The target is a pyridoxamine 5'-phosphate oxidase family protein from an Actinomycetes bacterium, or possibly one domain of it: MSVKAKPGTSRQAVGSKMGEMLTPSLFHVGCPILETMAKWSVFESEAPALAAKIRSRFEGHPHHILGTLDSAGAPRLSGLNVFFNEGVVWFGSMPSALKSLDIKRDPRVSLHSATLSEELDGGDARISGLARELPAESARAWRPENPSDGEFFQIDVQKAHIVEVADEQLVITMWDAENGLRIVQRQ

The starting design is a 93-residue minibinder: SEEEEEKLFEELMLKVDAFFEWEGVDVELLDDDEAVESTAEEFKEAGDPELKQLYKDYAKVYREGFSEETLEKLKEIYKKLKEKFPQFFKWFD

The predicted pose of the binder on its target:
Amino acid sequence: MSVKAKPGTSRQAVGSKMGEMLTPSLFHVGCPILETMAKWSVFESEAPALAAKIRSRFEGHPHHILGTLDSAGAPRLSGLNVFFNEGVVWFGSMPSALKSLDIKRDPRVSLHSATLSEELDGGDARISGLARELPAESARAWRPENPSDGEFFQIDVQKAHIVEVADEQLVITMWDAENGLRIVQRQ
Amino acid sequence: SEEEEEKLFEELMLKVDAFFEWEGVDVELLDDDEAVESTAEEFKEAGDPELKQLYKDYAKVYREGFSEETLEKLKEIYKKLKEKFPQFFKWFD
């Protein structure tokens, strides 16, 4: 007697996770940095408390720091504003910005929240992954005040974390697309 | 007065520095010819020869330091940058 799959099974959760990850990593066998990426919405669904803390930290201040790679592969740090809409973490850049030139050449990025105090009020947050172009019509729909000549990017998340002080201890809460949520406490 | 002009020169330098730092330029290297040329070519490669020239003009002002001539050039650079990127420079208003 055959058994039909029940609604809400683990297969349903796996299929959702697989459907939102970058699938073609198998075609990159031999690349030493093959890593799993996920949309912000997948990260948010898997680690909602961490995602909310990271989002709150970035939304609590308008100016943050983006790391990109220049033509020699050296790091470049630049300023940006960060936004969250419809399951997407994204940012804009000025027309012809150096960060945009870098991303089009090598999409690897790291986003760090601005350091506001020595007490880590609200935590220090980081998101790392691959930037790709976000259609201007999407950015304009979410923020009509965006400059008409700006460029926009979204981040497919490889890993994210926040560093906080809780009960006089350093607490690192992290997630990556391959291994999921982890918490580390330091004395 | 010369004191007032030198104060204005320093204020405008800070604002132009802040702009180029926001763009990811290492302003500590403005007196390094090879670094300036490399960055200038990146602005051209990004499709902005006007910004390339403004950056090179700023590097020259940086190296020469305050004078009535460099103050006048710096005012011109600041005006052009503000007209080109008004949303950035509103942060100083």

The site on the target spans a strand from Arg76 to Leu80, the loop from Met94 to Ala97, and the following helix with Leu98, Lys99, Leu101, Asp102 and Arg105. Loops carrying His63, Asn81 and Glu145 to Pro147 complete it. The binder meets this surface mainly with its first two helices. All structures and outcomes here are computed predictions, not measurements. Each variant is built on the baseline, the best design so far, and compared with it.

We begin with W22Q/E23F/F43I. In the binder's first helix, Trp22 lies against the target's His63, Gly79, Leu80 and Met94, with a backbone hydrogen bond to Gly79, while Glu23 touches Ala97 and hydrogen-bonds to the Leu98 backbone. Phe43, in the second helix, rests on Leu98. The predicted verdict is greatly reduced binding. No reliable placement on the target emerges. Losing the broad indole surface is a plausible cause, but the three edits cannot be separated.

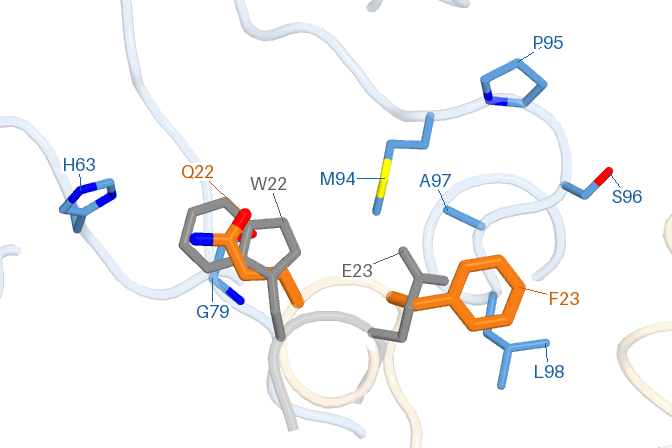
W22Q and E23F near target His63, Gly79 and Met94 to Leu98, with old side chains gray, new ones orange and target residues blue. In every panel, a dashed line is a polar contact in that particular model; the description keeps to bonds found in a majority of the models.

F19M/E23M puts two methionines in the first helix, replacing Phe19, which leans on the target's Met94, and Glu23, which meets Ala97 and Leu98. The variant is predicted to be affinity-reducing. Met19 only grazes Met94, while Met23 spreads over Met94, Ser96 and Ala97 and reaches Leu98 through a backbone hydrogen bond. New contacts from the binder's Trp22 and Gln87 apparently do not compensate for the lost ring, the lost carboxylate, or both.

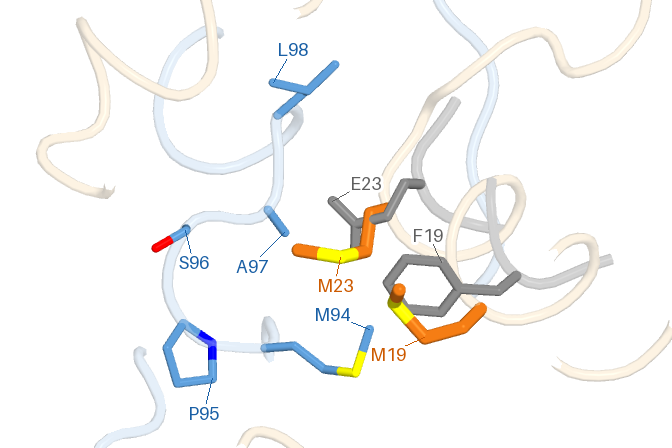
E23M and F19M beside target Met94 to Leu98.

E45K reverses the charge of a second-helix residue that lies against the target's Leu101. Here the predicted binding verdict is much worse. Lys45 hardly reaches Leu101. That target helix also carries Arg105, so the lysine probably gives up packing and brings positive charge where an acid is more welcome.

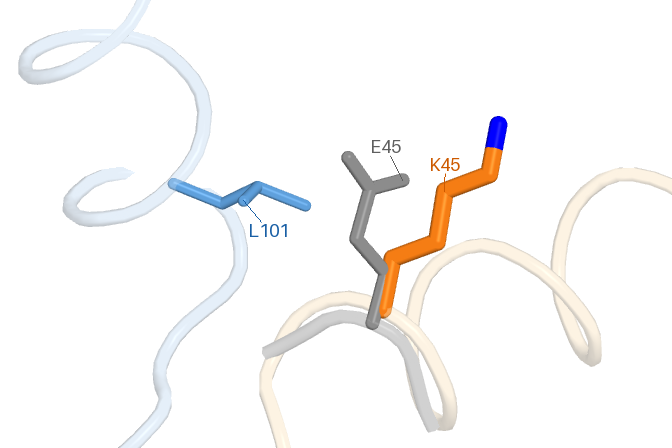
E45K next to target Leu101.

In E21S/A46G/F88Y, the binder's Glu21 starts out brushing target Leu77 and Ser78, and Phe88 brushing Met94. Ala46 sits on Ser96 and hydrogen-bonds to it through the backbone. The computed effect on binding is strongly negative. Gly46 keeps the bond but loses the packing, Ser21 still skims Leu77, and Tyr88 has no lasting contact. The binder's Trp22 lets go of Met94 and its Glu45 of Leu101, though Glu42, Trp91 and Phe92 gain contacts. Glycine may loosen the second helix, but it is not tested alone.

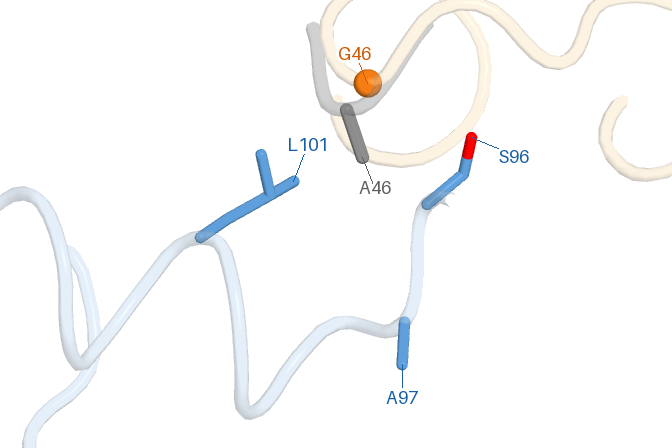
A46G with target Ser96, Ala97 and Leu101.

F85N exchanges an aromatic loop residue, resting on the target's Met94, for a small polar one. Predicted binding of the target improves, and this becomes the baseline. Asn85 makes only glancing contact with Met94. The binder's Trp22 also loses Met94, and Glu23 loses Ala97 and its bond to Leu98. These contacts do not explain the gain; perhaps asparagine simply suits the loop better.

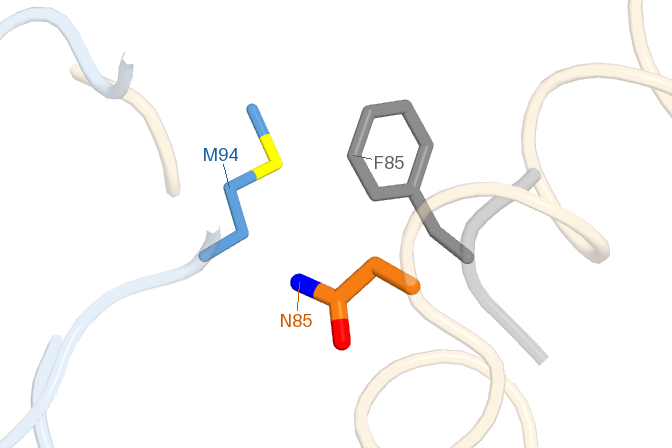
F85N beside target Met94.

E23Q removes the charge but keeps the shape of Glu23, which now lies against the target's Met94. The predicted verdict is sharply reduced binding. Gln23 touches Met94 just as before, and the binder's Asn85 settles onto it too. With packing preserved, the carboxylate itself seems to matter. Position 23 sits by the start of the target helix, where backbone NH groups and Lys99 should favor a negative charge.

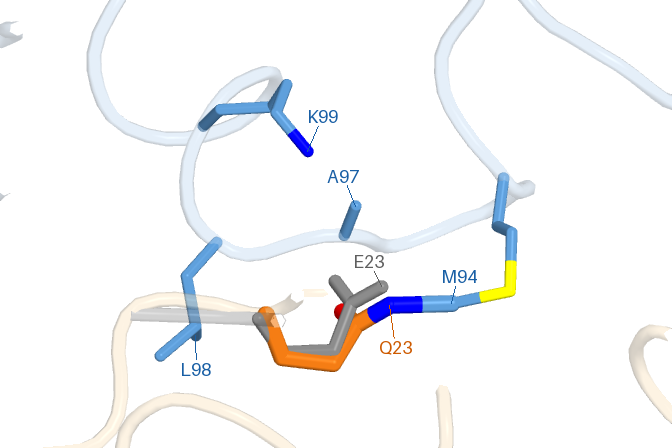
E23Q near target Met94, Ala97, Leu98 and Lys99.

R63N/Q87Y changes the binder's Arg63, in the third helix with no persistent target contact, and Gln87, in the fifth helix and just brushing target Glu145. This pair classifies as affinity-reducing in the prediction. Asn63 stays clear of the target, and Tyr87 only skims Arg143. The binder's Glu42 even moves out of its like-charge approach to target Asp102, so the contacts offer no clear reason for the loss.

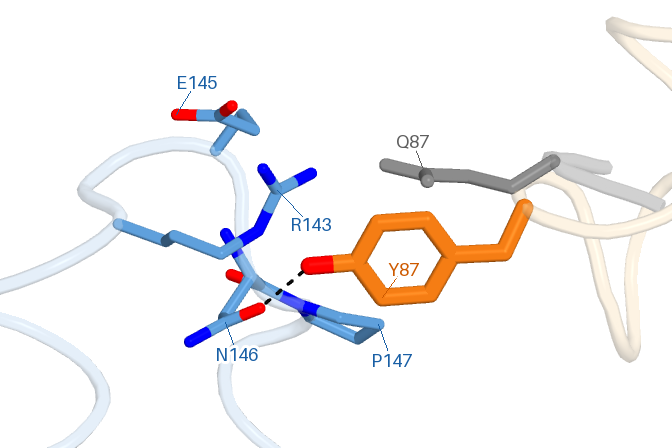
Q87Y near target Arg143 and Glu145 to Pro147.

E23L/W91Y alters Glu23, which touches the target's Met94, and Trp91, which lies on the target's His63 from the fifth helix. Binding is predicted to worsen greatly. Leu23 covers Met94 and Ala97 and makes a backbone hydrogen bond with Leu98, and Tyr91 keeps His63. The binder's Trp22 regains Met94, and Asp48 hydrogen-bonds to Ser96 while Ala46 ceases to. As with E23Q, the missing carboxylate is a likely cause despite the extra packing, although Tyr91 may contribute.

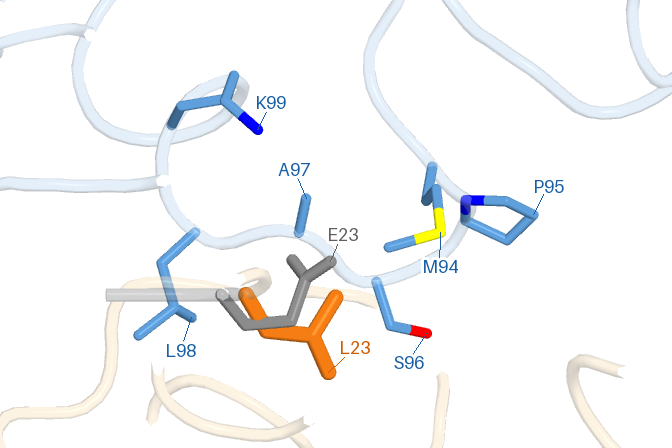
E23L against target Met94 to Lys99.

F43I/E45M replaces two second-helix residues that rest on target leucines, Phe43 on Leu98 and Glu45 on Leu101. The expected effect on binding is strongly negative. Both new side chains make only marginal contact with their leucines, and the binder's Ala46 slips off Ser96 while Glu42 picks up Leu98. Hydrophobicity alone seems insufficient here: isoleucine lacks the ring's reach, and methionine lacks the charge.

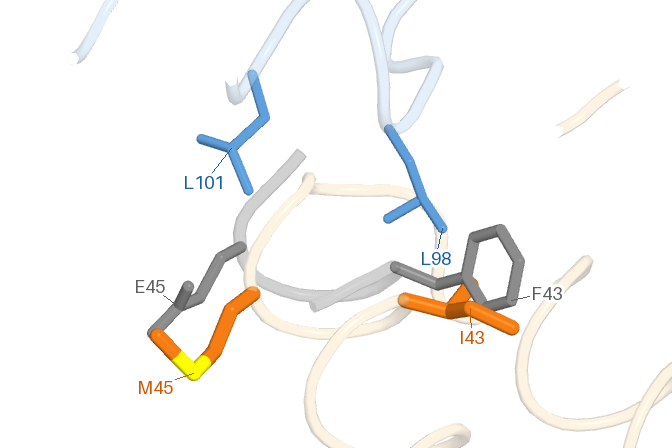
E45M and F43I facing target Leu98 and Leu101.

L29S/F43Y makes a binder loop residue with no lasting target contact polar, and adds a hydroxyl to the ring that lies on target Leu98. Modelled binding improves, and both edits join the baseline. Tyr43 keeps Leu98, and Ser29 remains off the interface. The binder's Glu23 recovers Ala97 and its hydrogen bond to the Leu98 backbone, and Glu45 forms a salt bridge with Arg105. The binder appears better seated against the target helix, though neither edit can take sole credit.

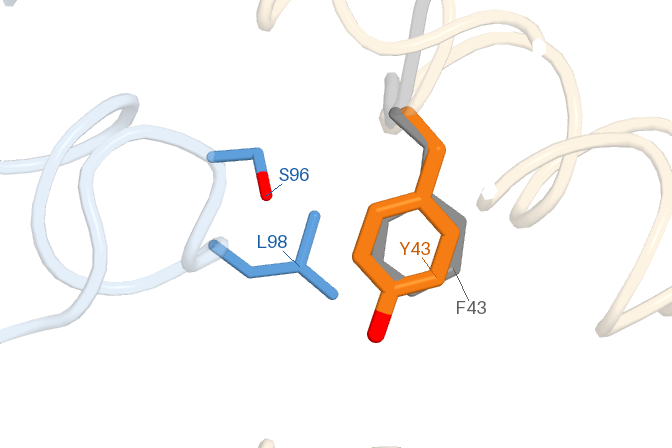
F43Y near target Ser96 and Leu98.

Q87Y now comes alone, at a point where the binder's Gln87 lightly touches target Arg143 and Pro147. The predicted verdict is essentially unchanged binding, so Gln87 stays. Tyr87 lies against Asn81 and hydrogen-bonds to both Asn81 and Arg143, yet these bonds at the rim seem to add little, perhaps because water competes for them. This casts suspicion on R63N in the earlier pair, although the baseline has since changed.

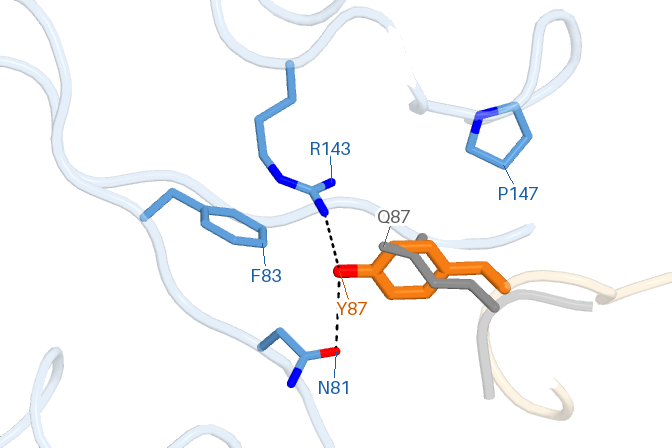
Q87Y among target Asn81, Phe83, Arg143 and Pro147.

A46D/N85K puts charges at Ala46, now nestled against the target's Ser96 and Leu101, and at Asn85, which rests on Met94. The computed classification is strongly affinity-reducing. The variant finds no convincing position on the target. Aspartate probably fits poorly into the space of a methyl group beside a leucine, but Lys85 may share the blame.

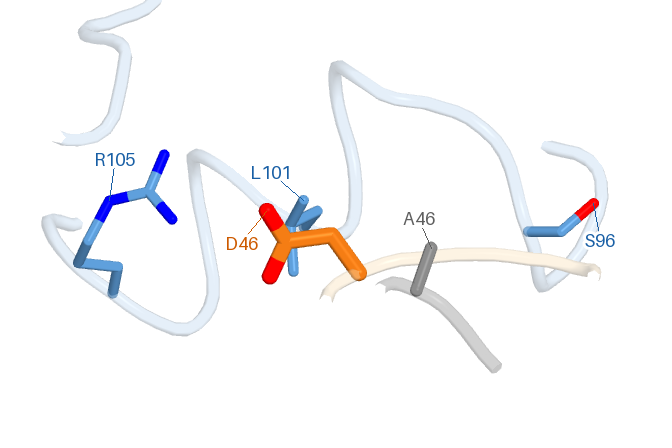
A46D, laid onto the earlier design's pose, with target Ser96, Leu101 and Arg105.

L8E/E11K/W91Q changes two first-helix residues that have no regular contact with the target, along with Trp91, which lies over target Pro62 and His63. The binding verdict, as predicted, is an improvement, and all three edits are carried forward. Glu8 and Lys11 remain away from the target, and Gln91 just brushes His63, so the large ring is dispensable in this combination. The contacts do not account for the gain. Glu8 and Lys11, a turn apart, might stabilize their helix by pairing.

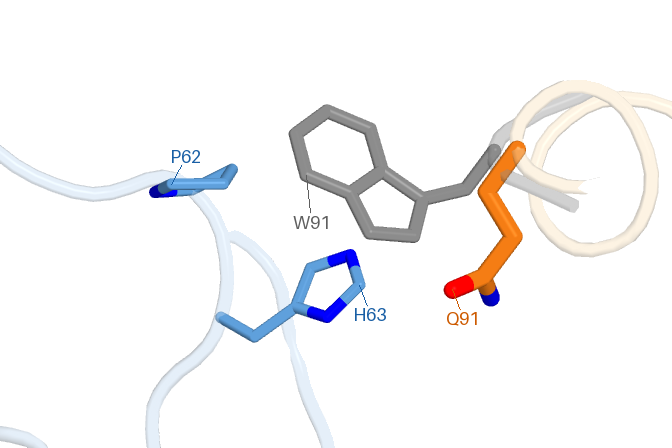
W91Q beside target Pro62 and His63.

E23D/Y43K/E45L shortens Glu23, which touches target Met94 and Ala97 and bonds to the Leu98 backbone, and replaces Tyr43 on Leu98 and Glu45 on Leu101. The predicted effect on binding is strongly negative. No dependable complex is obtained. Aspartate may be too short to reach the backbone, but the variant also loses both the ring and the acid facing the target helix, so the cause is unresolved.

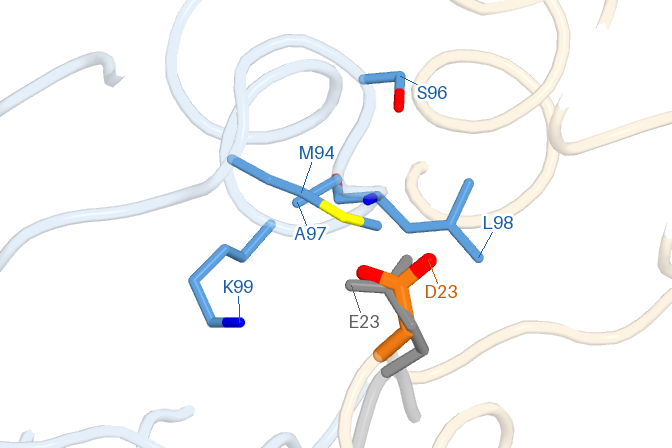
E23D, laid onto the earlier design's pose, near target Met94 and Ser96 to Lys99.

E21D/E23S/Q87K changes Glu21, which skims target Leu77, Glu23 with its hold on Met94, Ala97 and Leu98, and Gln87, now hydrogen-bonded to the backbone of target Glu145. Binding is expected to deteriorate severely. The binder's placement is too uncertain to read contacts from. Serine has neither the reach nor the charge of glutamate, which fits the other results at position 23, though the accompanying edits may add to the loss.

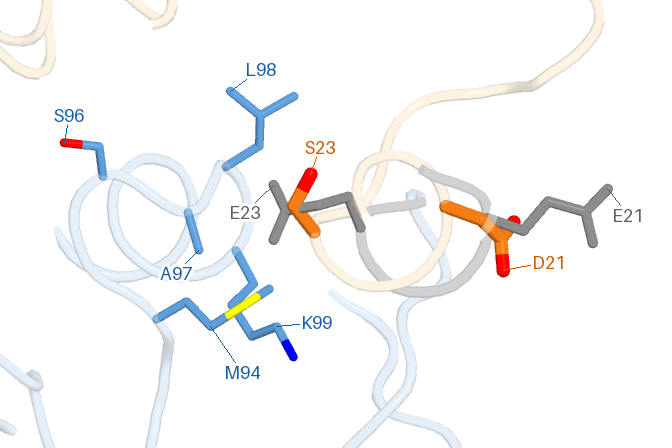
E23S and E21D with target Met94 and Ser96 to Lys99.

Y43F/E45D/A46Y works along the second helix, where Tyr43 rests on target Leu98, Glu45 on Leu101, and Ala46 on Ser96 and Leu101. The computed verdict is greatly reduced binding. Again there is no trustworthy docked structure. Phe43 was compatible with a complex in earlier designs, so the likelier causes are a bulky tyrosine in the alanine's small space and the shortened acid.

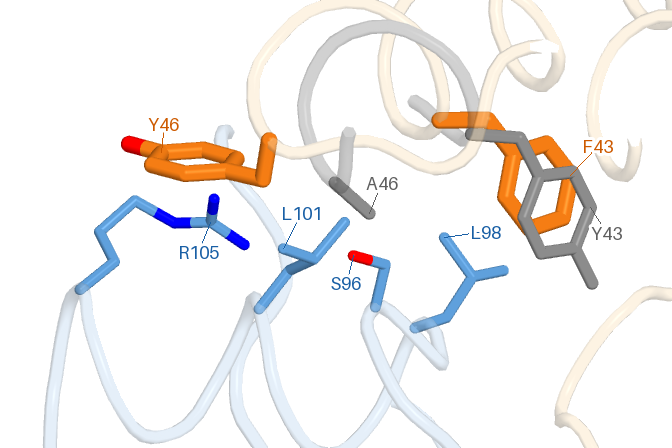
A46Y and Y43F near target Ser96, Leu98, Leu101 and Arg105.

The best design overall carries L8E/E11K/L29S/F43Y/F85N/W91Q. Its interface is modelled with confidence, and it is predicted to bind far better than the start: SEEEEEKEFEKLMLKVDAFFEWEGVDVESLDDDEAVESTAEEYKEAGDPELKQLYKDYAKVYREGFSEETLEKLKEIYKKLKEKNPQFFKQFD

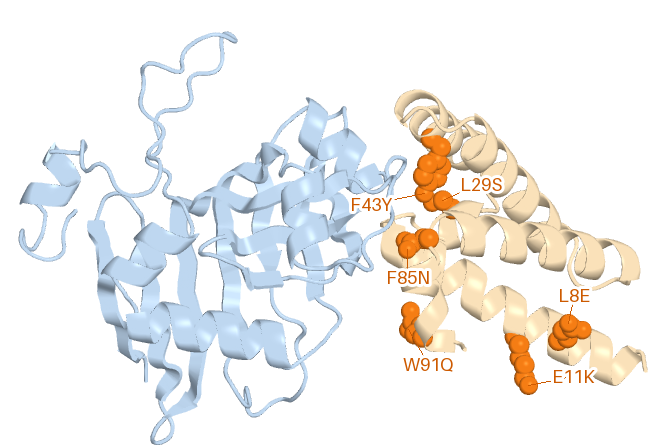
The final complex, with the target pale blue, the binder pale orange and side chains that differ from the start as orange spheres.

For this target, the predictions favor a binder that grips the strand and the helix together. In the binder's first helix, Trp22 covers target His63, Gly79 and Leu80 and bonds to the Gly79 backbone, with Phe19 on Met94, although neither is tested alone. Position 23 wants glutamate, hydrogen-bonded to the Leu98 backbone; every variant replacing it fares worse, even with glutamine as the only edit.

In the second helix, the predictions favor an aromatic ring at 43 on target Leu98, tyrosine in the best design, with glutamate at 45 along Leu101 and a small alanine at 46 against Ser96 and Leu101. The binder's Glu42 pairs with target Arg76 and Asp48 hydrogen-bonds to Ser96, both unedited throughout. At the edges, polar side chains suffice: asparagine at 85 and glutamine at 87 and 91. The changes to avoid are losing the acid at 23 or 45 and, on the weaker evidence of combined edits, removing the ring at 43 or putting glycine, charge or bulk at 46. Extra contacts alone are no guarantee of better predicted binding.